Biochemist: Which surface does this nanobody cover on its target, a DUF6916 family protein from Pokkaliibacter? Both chains are numbered sequentially.

Target, possibly a single domain: MTIPVDLSIVSHEDFHKVLGNTFVVENTGIECTLTSVSARKPHPDLPRTPFSLTFTSNSKAILPQGTYHLINPDLPDLSIFIVPIKEEQTGIVYQAVFN

Starting nanobody: QVQLVESGGGLVQAGDSLRLSCAASGRTFRLFSYGWFRQALGKEREFVAVIDVLGGTTYYTDSVKGRFTISRDNAKNTVYLQMNSLKPEDTAVYYCARLRGRVDDPDGFLSSVGYWGQGTQVTVSS

Predicted structure:
Amino acid sequence: MTIPVDLSIVSHEDFHKVLGNTFVVENTGIECTLTSVSARKPHPDLPRTPFSLTFTSNSKAILPQGTYHLINPDLPDLSIFIVPIKEEQTGIVYQAVFN
Amino acid sequence: QVQLVESGGGLVQAGDSLRLSCAASGRTFRLFSYGWFRQALGKEREFVAVIDVLGGTTYYTDSVKGRFTISRDNAKNTVYLQMNSLKPEDTAVYYCARLRGRVDDPDGFLSSVGYWGQGTQVTVSS
């Protein structure tokens, strides 16, 4: 069984490389697209620039907030806490925040 | 799309050294763990060496400890296996592999492989 990579080593730049790509939400039957990467204000005292991601599914099914394995071939296995924040006509927008 | 291309194999004498290289394609080389595995004729593929993300931790199967060194160059998207003091029992096809995540138990390394290279033959004559 694989252990997800520690999220402390990823940055908004890593996710920018996969912007617009599809992620499989493991064990849910749901796929979503990484639709935004938003970097916050950098601060010299922080080990990493804070950022947020949005993932937009094309399913009306709503995943409860929680930690999911998000799979894309250009990233290692990651466990990401996501929160549904908006319902759209064809899907749900989820947010993940990295500090 | 992910491709791993091994090079550096060949026929050598016992006691010789070889350096294997694995050129990895893809966008985020630095975020992955990589390994070398080998398969001798008639045997199952086995773990040889693994290097964790960012190159901080390495693992080796017992039979190669002290003789083989895995390393990575994140600027060149390349993984290396330096093989010193080669023995006939090191004869195998050597495969580069990219792991899906981390494991801290060598028993899980093989099952954690996401992508394999084509392999390069190493033959060590006595």

Structural biologist: It covers the target's N-terminal strand, the nearby stretch from I9 to K17, and the loop from P73 to D77. CDR1 lies across the latter two, CDR2 touches I9, and CDR3 reaches the strand and the loop. Every structure and outcome here is computed, and none rests on a binding measurement. Each candidate is compared with the template, the best design up to that point.

Biochemist: What happens with L31D in CDR1 and R102G in CDR3?

Structural biologist: That candidate scores far below the template, and no reliable complex emerges. The binder's L31 rests against target I9, V10, D14 and P76, while R102 lies along I3 and V5. Aspartate would bring a negative charge close to D14, and glycine removes side-chain packing, but either could be responsible.

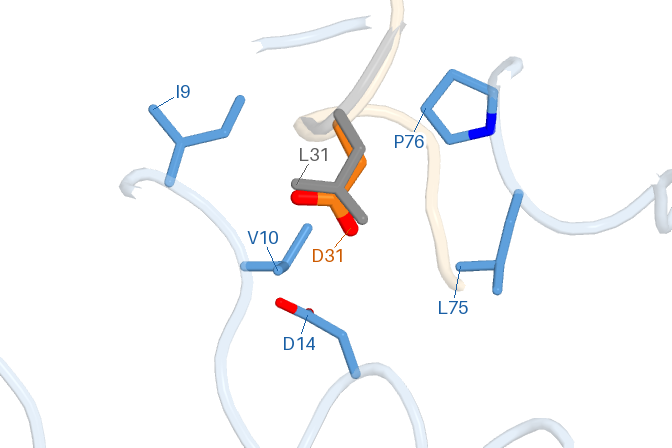
L31D is overlaid on the template's pose near target I9, V10, D14 and P76, with the old side chain gray, the new one orange and target residues blue. Dashes in these pictures mark polar contacts in a single prediction; the discussion ignores those that don't recur across predictions.

Biochemist: And D104A, in CDR3?

Structural biologist: It is predicted to be neutral. Aspartate and alanine both just graze target I3, so the carboxylate seems to contribute little here.

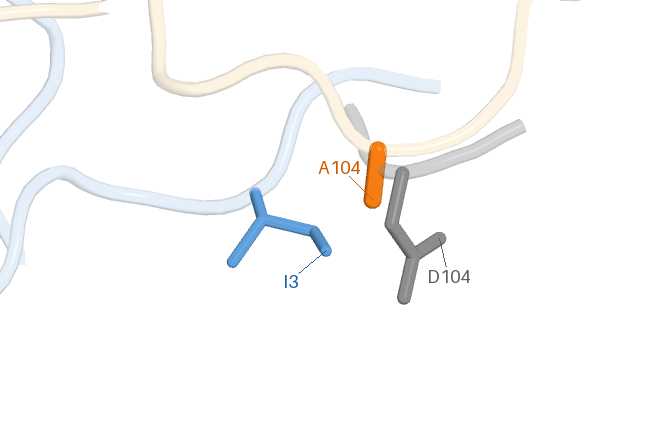
D104A is shown beside target I3.

Biochemist: What about V53P in CDR2?

Structural biologist: It scores about level with the template. Proline sits against target I9 as valine does, which suggests that either small nonpolar side chain serves.

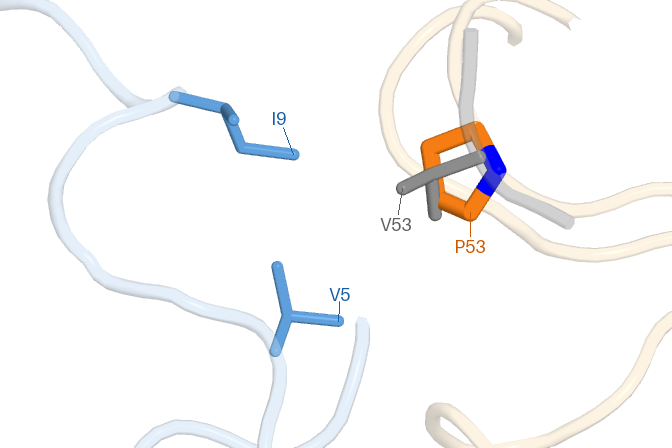
V53P is shown with target V5 and I9.

Biochemist: How does F32L in CDR1 fare?

Structural biologist: It is expected to reduce affinity. The binder's F32 lies against target D74, L75 and P76, and with leucine the binding mode becomes uncertain. Leucine is still hydrophobic, but probably cannot replace the broad, flat ring.

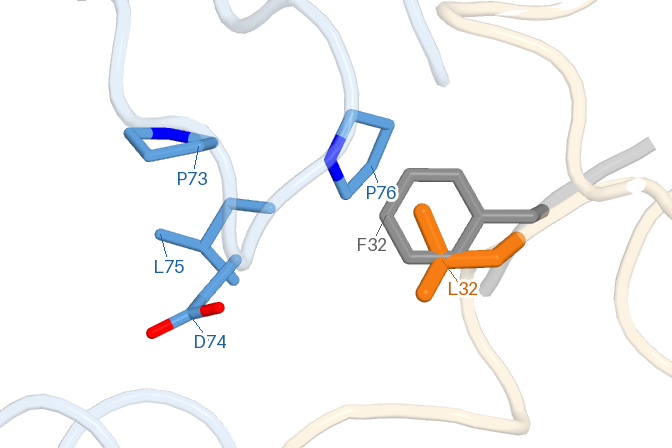
F32L is shown with target P73 to P76.

Biochemist: And F32K?

Structural biologist: Lysine is predicted to be strongly deleterious. It might seem a partner for target D74, but no dependable placement is found. A flexible, charged chain is presumably a poor cover for L75 and P76.

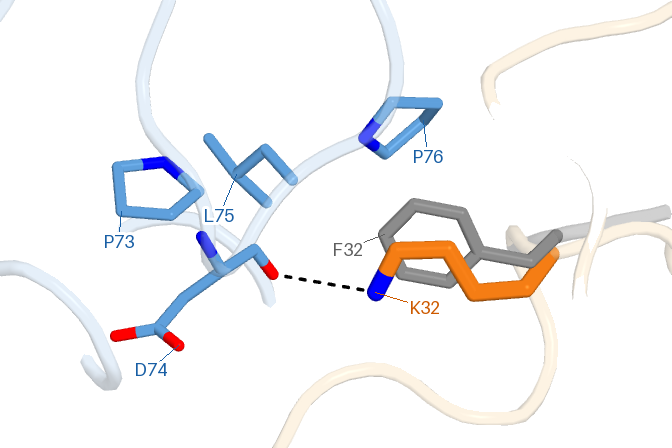
F32K is shown against the target loop from P73 to P76.

Biochemist: What if R102D and D104A come together?

Structural biologist: The pair scores far above the template and replaces it. D102 keeps the backbone hydrogen bond to target I3 and the packing on V5, while A104 takes over the packing on I3. The backbones of binder A104, D105 and D107 now hydrogen-bond to that of target M1. Binder L99 also meets T2, although L31 loses V10. CDR3 appears to settle along the start of the target chain. Since D104A alone changes little, R102D seems necessary, though it may depend on the alanine.

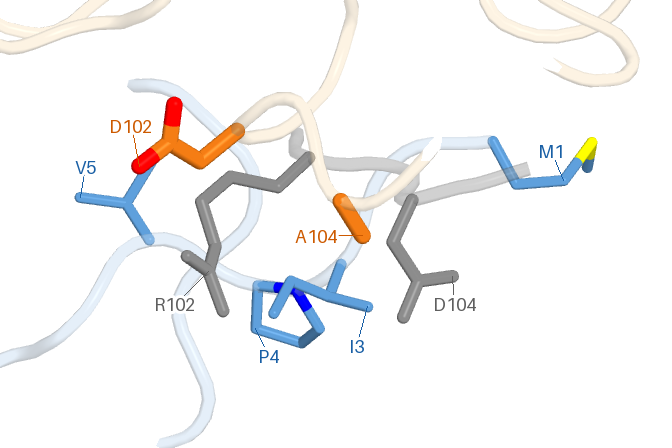
R102D and D104A are shown with target M1, I3, P4 and V5.

Biochemist: With those carried forward, what do L31Q and the CDR3 mutation S111I do?

Structural biologist: Together they are expected to reduce affinity sharply, and the complex is no longer well defined. The template's L31 touches target I9, D14 and P76, whereas S111 has no persistent contact. A polar residue on that partly hydrophobic patch is a plausible cause, as with L31D, but neither mutation at 31 appears alone.

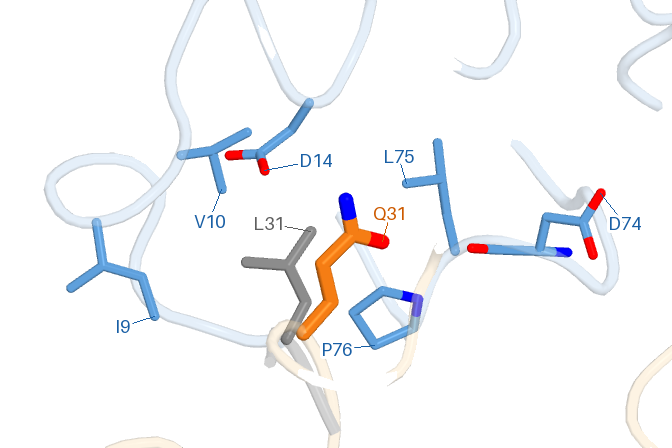
L31Q is overlaid on the template's pose among target I9, V10, D14 and D74 to P76.

Biochemist: How about D102G with G108D, both in CDR3?

Structural biologist: This candidate falls far below the template. G102 retains the backbone bond to target I3 but leaves V5. Position 108 loses its faint touch on M1, and binder D107 loses its bond to M1, while T28 gains packing on K17. Moving a glycine could change the loop's preferred shape, but the two effects cannot be separated.

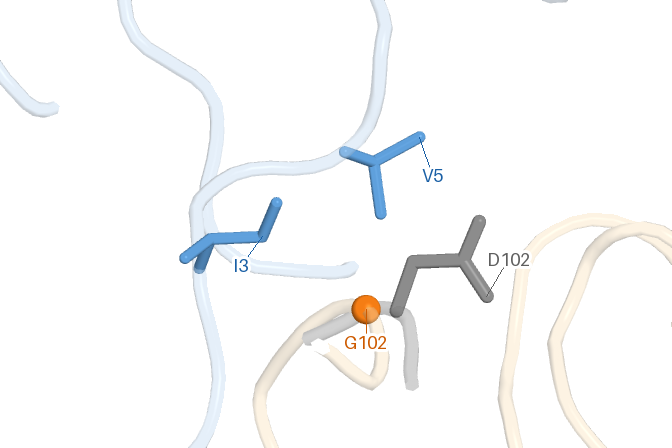
D102G is shown with target I3 and V5.

Biochemist: What do G101R and A104F do in that loop?

Structural biologist: They are predicted to be highly deleterious, with no convincing docked arrangement. The binder's G101 lies just within reach of target T2, I3, V5 and D77, and A104 sits against I3. Both replacements are much larger, so crowding at either site could keep the backbones from pairing.

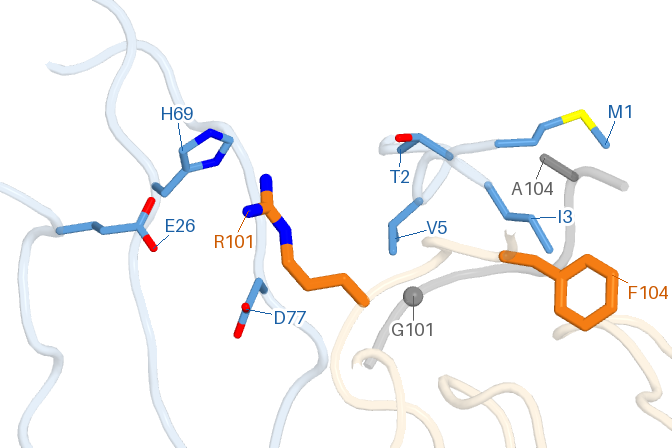
G101R and A104F are shown with target residues including M1, T2, I3, V5 and D77.

Biochemist: And R30H in CDR1 with V103M in CDR3?

Structural biologist: That pair scores below the template. R30 forms a salt bridge with target D14 and a hydrogen bond to the backbone of I9. Histidine, shorter and mostly uncharged, manages only a hydrogen bond to D14. M103 brushes target M1 and T2 as valine does, yet binder L99 loses T2, A104 loses I3 and D107 loses M1. Either mutation could account for the drop.

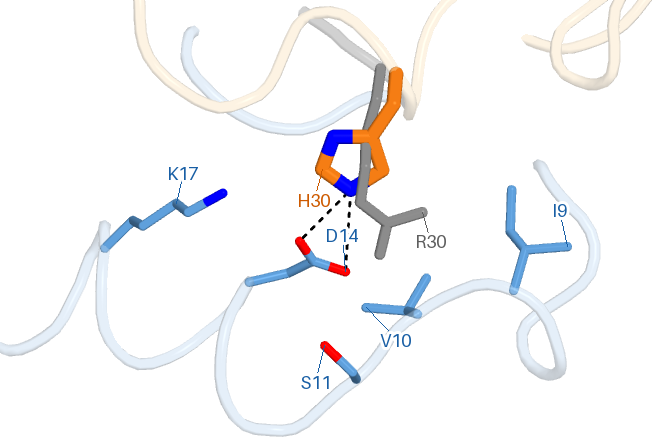
R30H is shown with target I9, V10, S11, D14 and K17.

Biochemist: What about V103D alone?

Structural biologist: The prediction is reduced affinity. D103 packs against target I3 and hydrogen-bonds to its backbone, and binder R100 picks up T2. However, A104 loses its hold on M1 and I3, and L99 comes off T2. The new contacts apparently displace a better arrangement of the neighbors.

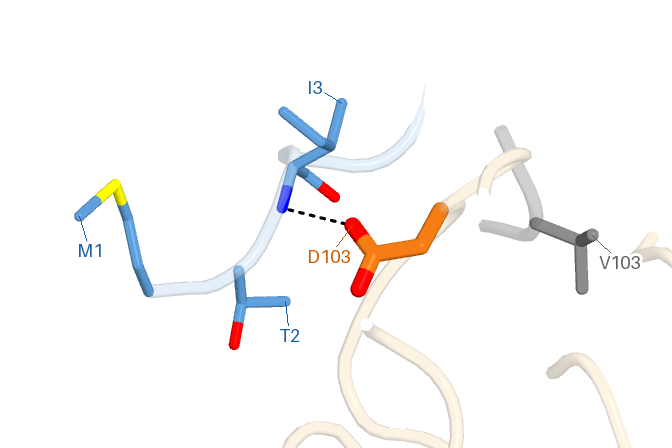
V103D is shown with target M1, T2 and I3.

Biochemist: How does R98M in CDR3 compare?

Structural biologist: It scores well below the template, a large drop. R98 hydrogen-bonds to the backbone of target P73, which methionine's side chain cannot do. The contacts of binder L99 with T2, A104 with I3 and D107 with M1 also disappear, so the arginine may help position the whole loop.

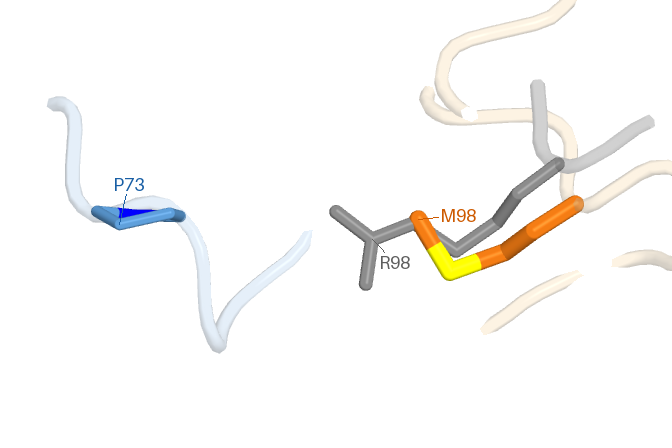
R98M is shown beside target P73.

Biochemist: What comes of F32I together with L99K in CDR3?

Structural biologist: A large loss of affinity is predicted, and the nanobody has no clear placement. Isoleucine removes the ring from target D74 to P76, while lysine puts a charge where leucine meets T2. The first fits the other results at 32, but the lysine's share is unknown.

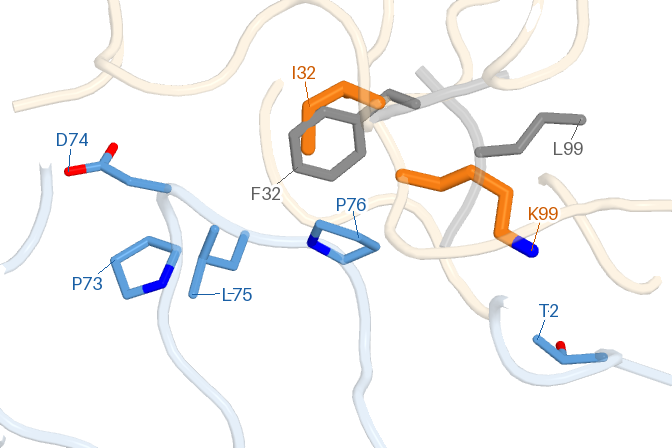
F32I and L99K are shown with target T2 and P73 to P76.

Biochemist: And F32E with D107N in CDR3?

Structural biologist: This combination is predicted to be severely deleterious, again without a trustworthy complex. Glutamate replaces the ring with a negative charge near target D74. Binder D107 bonds to M1 through its backbone, which asparagine could in principle preserve, so suspicion falls on F32E without proof.

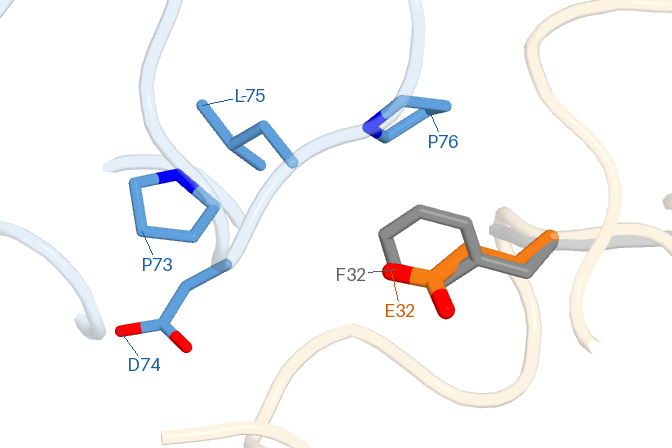
F32E is overlaid on the template's pose beside target P73 to P76.

Biochemist: What does F32L do on the present template?

Structural biologist: It scores far below it. Here the complex is defined, and leucine reaches target P76 but loses D74 and L75. Binder L31 regains V10, which does not compensate. That supports the idea that the ring's breadth matters.

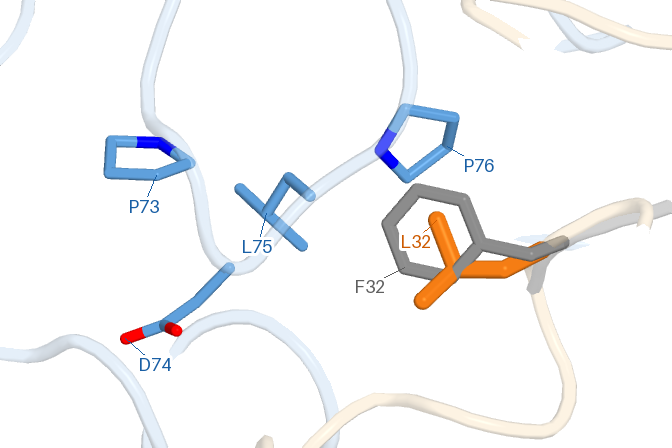
F32L is shown alongside target P73, D74, L75 and P76.

Biochemist: And S33A, next door in CDR1?

Structural biologist: It is predicted to be beneficial, and this candidate becomes the template. Neither serine nor alanine makes a lasting target contact. Elsewhere, binder T28 gains packing on target D74, and S112 gains a hydrogen bond to T2. Removing the hydroxyl may adjust how the loops sit, but the contacts do not show how.

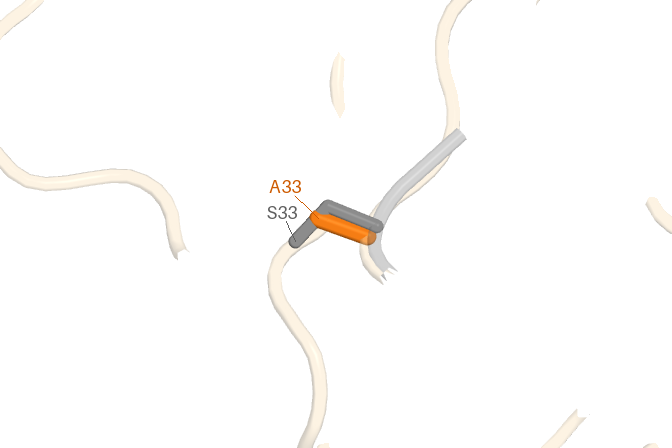
S33A is shown with no target residue close enough to be drawn.

Biochemist: What if D102R restores the arginine?

Structural biologist: That is expected to reduce affinity greatly. R102 keeps the backbone bond to target I3 and packs on both I3 and V5, while binder T28 loses its packing on D74. Those small changes do not explain so large a drop. Still, this isolates position 102 and shows that aspartate is favored over arginine in this setting.

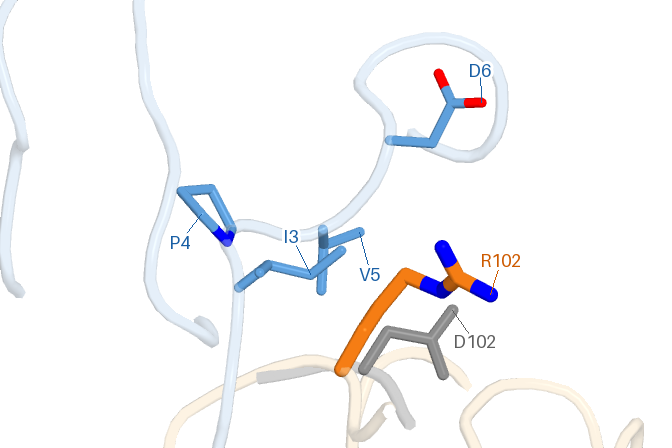
D102R is shown with target I3, P4, V5 and D6.

Biochemist: Which design comes out best overall?

Structural biologist: The one carrying S33A, R102D and D104A. It scores far above the start, with moderate confidence in its predicted interface.

Final nanobody: QVQLVESGGGLVQAGDSLRLSCAASGRTFRLFAYGWFRQALGKEREFVAVIDVLGGTTYYTDSVKGRFTISRDNAKNTVYLQMNSLKPEDTAVYYCARLRGDVADPDGFLSSVGYWGQGTQVTVSS

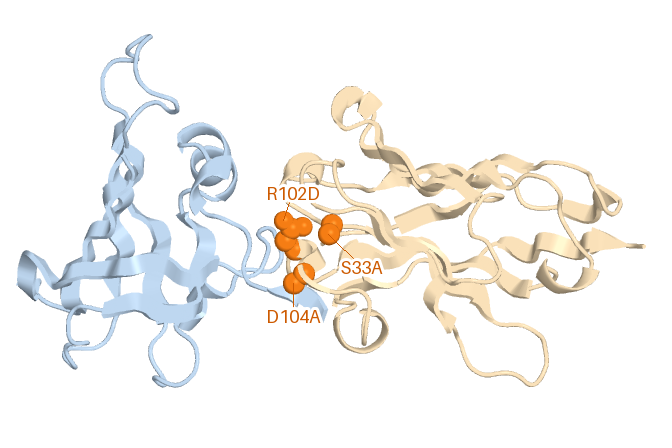
The final complex has the target in pale blue, the binder in pale orange and the side chains that differ from the start as orange spheres.

Biochemist: So what does this target want from a binder?

Structural biologist: The predictions favor a CDR3 whose backbone pairs with target M1, I3 and D77. That goes with aspartate at binder position 102, valine at 103 and probably small residues at 101 and 104. On the target's P73 to P76 loop, they favor phenylalanine at 32 for broad packing and arginine at 98 for hydrogen bonding. Alanine is preferred to serine at 33, and either valine or proline at 53 suits target I9.

Leucine at 31 and arginine at 30, both beside target D14, look worth keeping, although that evidence comes from paired mutations. The predictions argue against aliphatic or charged replacements at 32, methionine at 98, arginine at 102, and aspartate at 103, whose added contacts come at its neighbors' expense.